# Fitting a nanobody to a CDGSH zinc finger protein

This site asks a binder to handle opposing chemistries: nonpolar proline rings lie beside charged side chains and a loop rich in alanine, glycine and glutamate. The target is an iron-binding zinc finger CDGSH type domain-containing protein from Gemmatimonadetes, possibly just one domain of it.

Target sequence: MTANGCIVHCGGDGPLLVRSPLRVRTAGAEDGIAKPKAALCRCGKSANKPFCDGAHRDIEFRAAGPIDTSRATSESESESEAAAPSGEEAGEAVVTAHANGPLHFDGVVEISGEGHEGSARFRQPWLCRCGASSNKPFCDGSHKEIGFEAEGL

Starting nanobody: QVQLQESGGGLVQPGGSLRLSCAASGDISSIYTMGWYRQAPGHQRELVAVKYSGGYTFYTESVKGRFTISRDNARKMVYLQMNSLKPEDTAVYYCNAEDDNFYYYNSEDYDYWGQGTQVTVSS

All structures and outcomes here come from computational prediction, with no assay behind them. Numbering is sequential along each chain, not by an antibody scheme. Each design is built on the running best and compared with it.

## The lysine contact and the CDR2 face

The first design, E98L in the nanobody's CDR3, is predicted to diminish binding and is dropped. Glu98 lies against target Lys37 and forms a salt bridge with it. Leucine offers that amine no polar partner, a plausible cost, though the variant has no reliable pose to inspect.

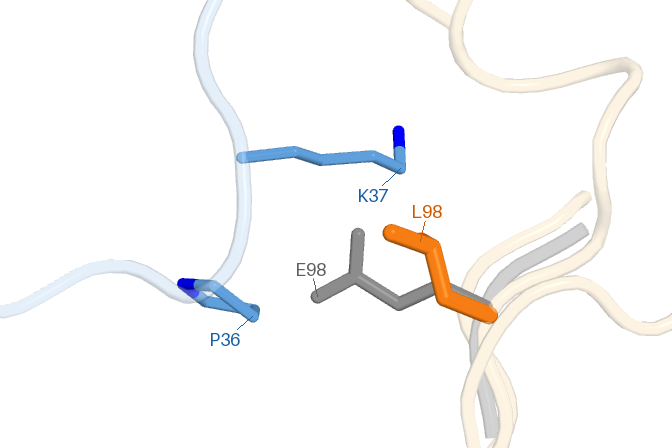
E98L is overlaid on the earlier pose, with the old side chain gray, the new one orange, and target Pro36 and Lys37 blue. Here and below, any dashes link polar atoms that lie close in one sampled model; the discussion ignores those that don't recur across predictions.

Y56T, in CDR2, far outperforms the start in silico and becomes the running best. Tyrosine merely rests on target Ala90. Threonine hydrogen bonds to the target backbone at Pro85 and Gly87 while fitting against Pro85, Glu89 and Ala90. Nanobody Tyr32 and Tyr52 also gain contact with this loop, suggesting that the shorter side chain lets it settle closer.

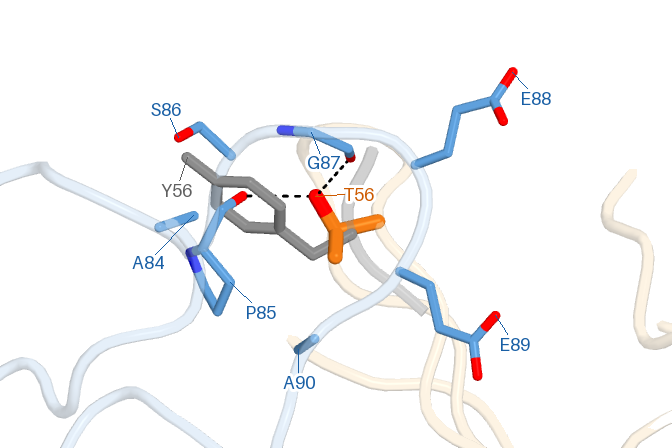
Y56T is shown with the target loop from Ala84 to Ala90.

Back in CDR3, E98N leaves predicted binding about the same and is not kept. Asparagine loses the salt bridge but stays against target Lys37, while the backbones of nanobody Asp99 and Tyr103 gain hydrogen bonds to target Lys37 and Arg57, respectively. Taken with the leucine result, this suggests that polarity matters more than charge here.

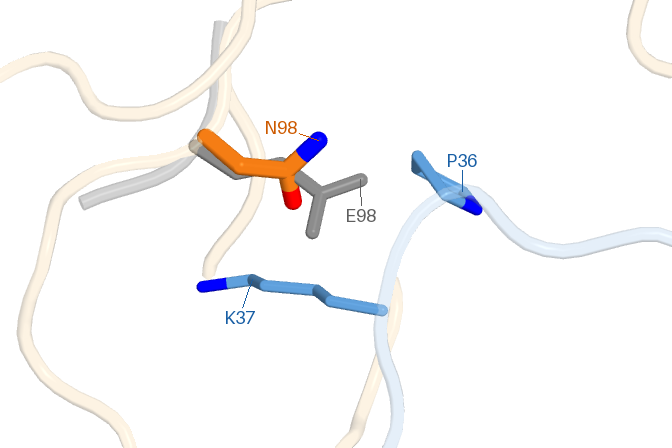
E98N appears beside target Pro36 and Lys37.

The CDR2 swap F58L underperforms badly in silico. Phe58 sits against target Pro21 and Glu92, and the leucine variant cannot be placed with confidence. Aromatic faces pair well with proline rings, so hydrophobicity alone may not be enough.

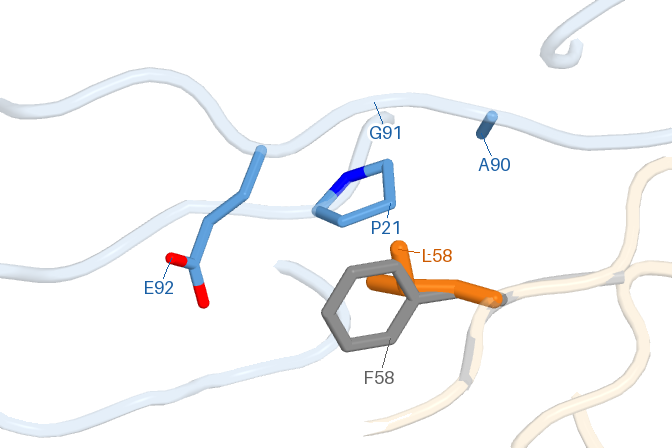
F58L is superimposed on the earlier pose near target Pro21 and Glu92.

## CDR3 polar residues and the surrounding aromatics

Combining E98N, N101D and Y110D in CDR3 is predicted to boost binding, and all three carry forward. Asn98 replaces the salt bridge to target Lys37 with a hydrogen bond. Nanobody position 101 loses its faint touch on that lysine, and position 110 has no stable contact before or after. Added negative charge may suit the target's basic residues, but no single swap can take the credit.

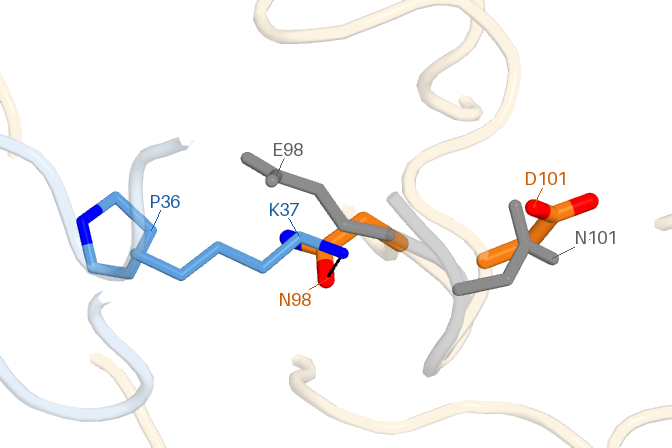
E98N and N101D are drawn with target Pro36 and Lys37.

Next, Y32L in CDR1 joins F58G and Y59S in CDR2, and the design greatly underperforms the running best in silico. Leu32 still meets target Arg19 but lacks tyrosine's hydrogen bond to its backbone and the contacts with target Lys37 and Ala84. Gly58 gives up the packing on target Pro21 and Glu92, while Ser59 hydrogen bonds to target Glu89. The pose shifts, taking nanobody Leu47 and Val50 off target Pro36. Losing so much aromatic surface at once probably unseats the nanobody.

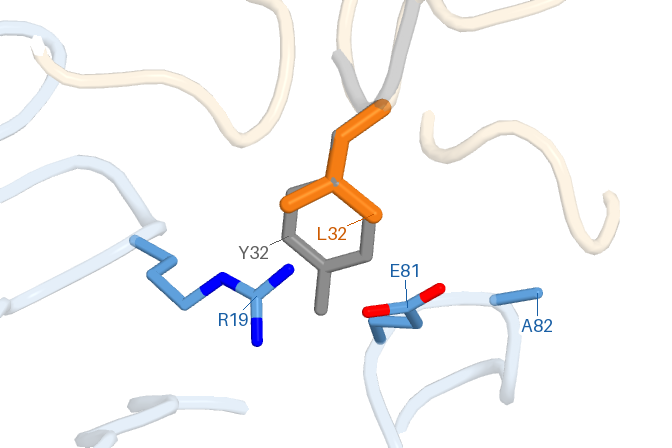
Y32L is shown near target Arg19, Glu81 and Ala82, with the old binder laid onto the new pose.

Y32D, together with Y103W and Y105R in CDR3, is predicted to diminish binding sharply. Asp32 forms a salt bridge with target Lys37 at the expense of tyrosine's packing and hydrogen bond. Trp103 reaches target Leu17, whereas Tyr103 only grazes target Arg57, and Arg105 abandons target Pro15 and Ala39. The new contacts apparently fail to repay the losses, though the blame cannot be divided.

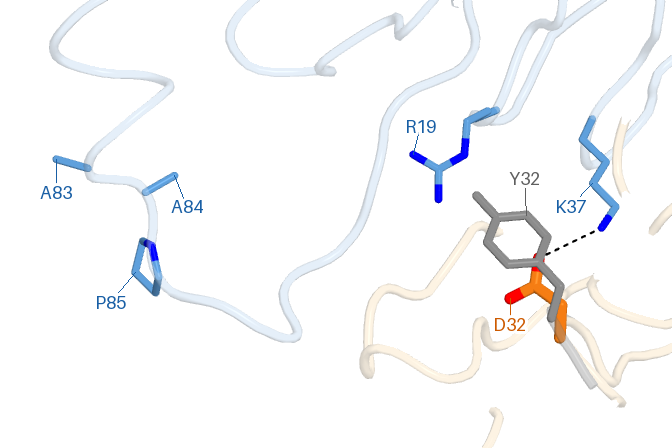
Y32D appears among target Arg19, Lys37, Ala83, Ala84 and Pro85.

## The target's loop, prolines and Leu17 patch

In CDR2, T56H heavily underperforms in silico. Histidine only brushes target Glu88, and threonine's hydrogen bonds to the loop backbone vanish. Nanobody Tyr32 and Tyr52 lose their loop contacts too, as though a ring were too bulky for the close fit.

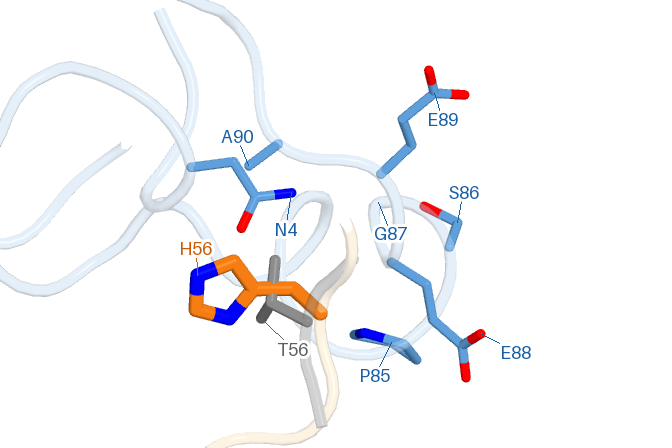
T56H is drawn with target Asn4 and the stretch from Pro85 to Ala90.

Removing a CDR2 hydroxyl with Y52F is predicted to diminish binding greatly. Tyr52 nestles among target Ser20, Pro21, Pro36 and Pro85 and hydrogen bonds to the Pro36 backbone. Phenylalanine cannot make that bond, which is the likely cause, although no dependable pose emerges to confirm it.

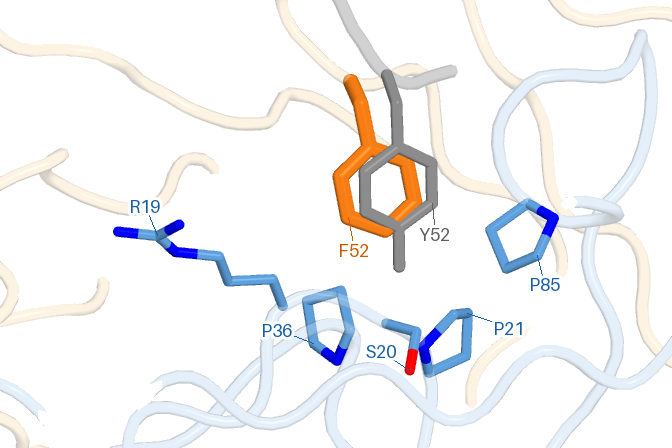
Y52F is overlaid on the earlier pose among target Ser20, Pro21, Pro36 and Pro85.

With F102S in CDR3, the design roughly ties the running best in silico, and phenylalanine stays. The ring lies on target Leu17, Lys37 and Ala38, whereas serine just skims Leu17 and Lys37. An aromatic can thus look well packed yet apparently contribute little.

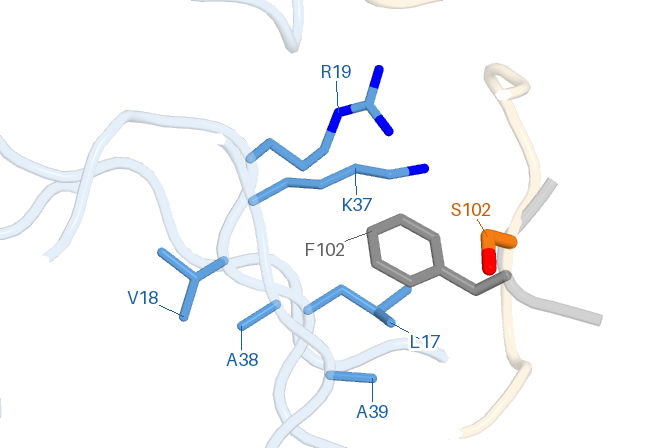
F102S is shown by target Leu17 to Arg19 and Lys37 to Ala39.

The CDR2 swap T56N underperforms by a wide margin in silico. The pose moves, the hydrogen bonds to target Pro85 and Gly87 disappear, and asparagine makes only glancing contact with target Thr2, Ala3, Asn4 and Glu88. Being small and polar seems insufficient, so threonine's branched shape and hydroxyl placement probably matter.

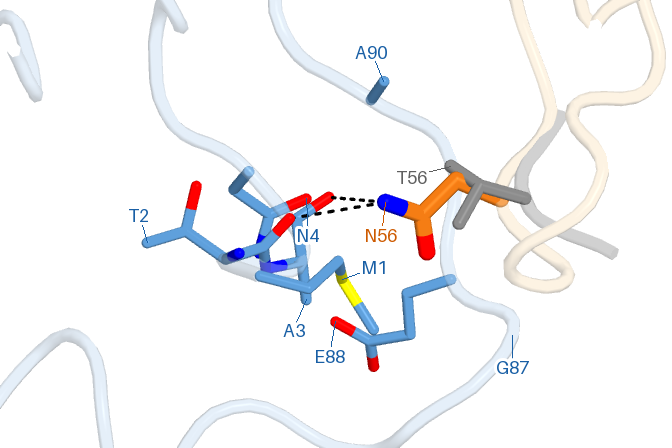
T56N appears with target Met1 to Asn4, Gly87, Glu88 and Ala90.

Nearby, F58D is predicted to diminish binding severely. No trustworthy pose results, but the swap removes the ring from target Pro21 and would put a negative charge near target Glu92. As with leucine, the missing aromatic face is the simplest explanation.

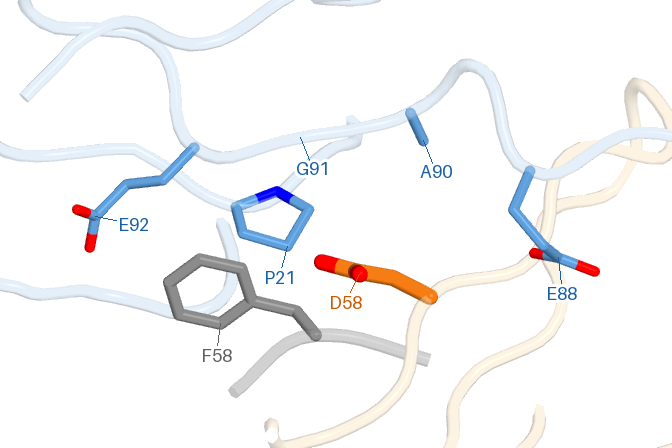
F58D is laid onto the earlier pose near target Pro21, Gly91 and Glu92.

## CDR1 and CDR3 around target Pro36 and Lys37

T33S, in CDR1, underperforms markedly in silico. Both threonine and serine scarcely reach target Pro36, so direct contacts do not explain the drop. Elsewhere, nanobody Tyr52 loses target Ser20 and nanobody Thr57 loses a hydrogen bond to the target's Glu88 backbone, hinting that the methyl group helps support CDR2.

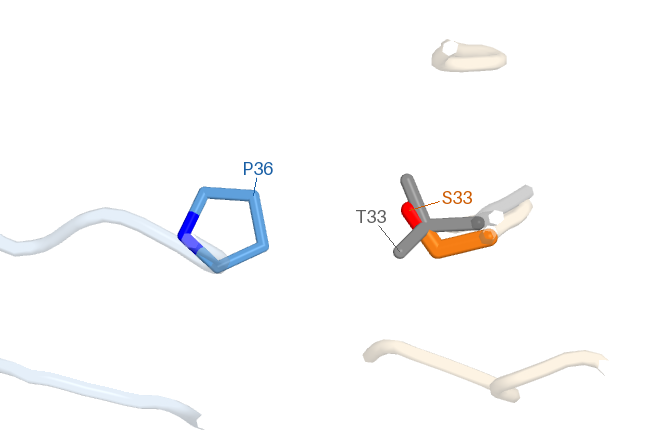
T33S is drawn next to target Pro36.

A design combining T33L with the CDR3 swaps D101E and Y105R is predicted to diminish binding. Leu33 gains packing on target Pro36 and Lys37, while Glu101, like aspartate before it, finds no lasting partner. Arg105 again loses tyrosine's contacts with target Pro15 and Ala39. That loss may outweigh the gain, but Y105R is never tested alone.

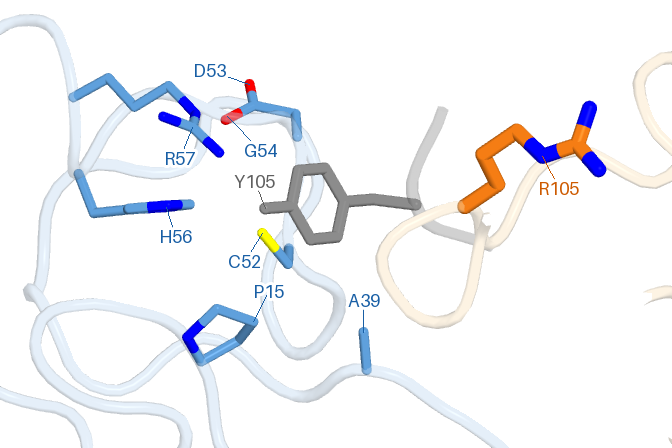
Y105R is shown with target Pro15, Ala39, Cys52, His56 and Arg57.

D99L, in CDR3, outperforms the running best in silico and replaces it. Asp99 hydrogen bonds through its backbone to target Lys37, which Leu99 hardly touches, so the benefit is probably indirect. CDR3 appears to rearrange: its Asp101 now forms salt bridges with target Arg19 and Lys37, and its Phe102 trades target Leu17 for His9. Nanobody Tyr59 also loses contact with target Glu89.

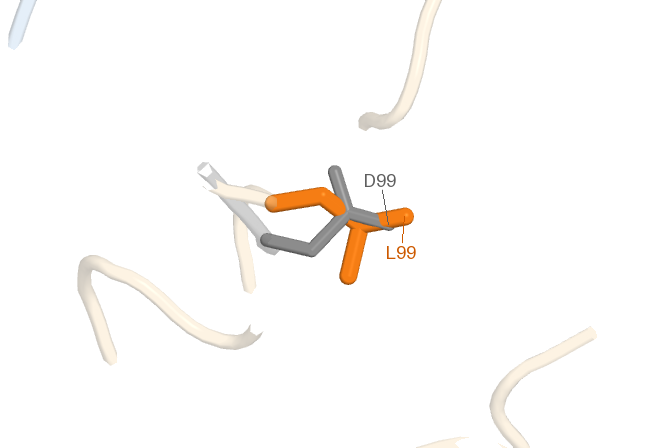
D99L is shown with no target residue close enough to draw.

## The whole interface

The overall best design carries Y56T, E98N, D99L, N101D and Y110D. It far outperforms the start in silico, and its interface is predicted with confidence.

Final nanobody: QVQLQESGGGLVQPGGSLRLSCAASGDISSIYTMGWYRQAPGHQRELVAVKYSGGTTFYTESVKGRFTISRDNARKMVYLQMNSLKPEDTAVYYCNANLDDFYYYNSEDDDYWGQGTQVTVSS

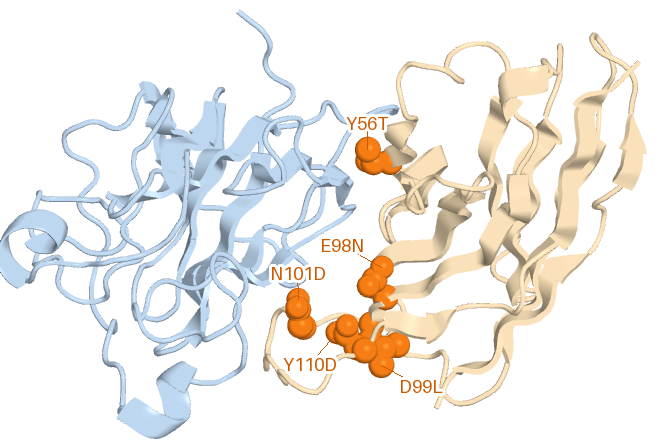
The final complex has the target in pale blue and the nanobody in pale orange, with side chains changed from the start as orange spheres.

The predictions favor an interface anchored by the nanobody's CDR2: threonine at 56 to hydrogen bond with the target loop's backbone, tyrosine at 52 with its hydroxyl on the target's Pro36 backbone, and an aromatic ring at 58 against target Pro21. In CDR1 they favor Thr33 over serine. Nanobody Tyr32 and Tyr105 also look worth keeping, though that evidence comes only from combined swaps.

Around target Arg19 and Lys37, the preferred CDR3 is acidic, with its Asp100, Asp101 and Asp110 forming modelled salt bridges. Its position 98 seems to need polarity more than charge, 99 does better as leucine than aspartate, and 102 tolerates serine. The predictions argue against rings or asparagine at nanobody position 56, leucine at 98, and removing either the hydroxyl at 52 or the ring at 58.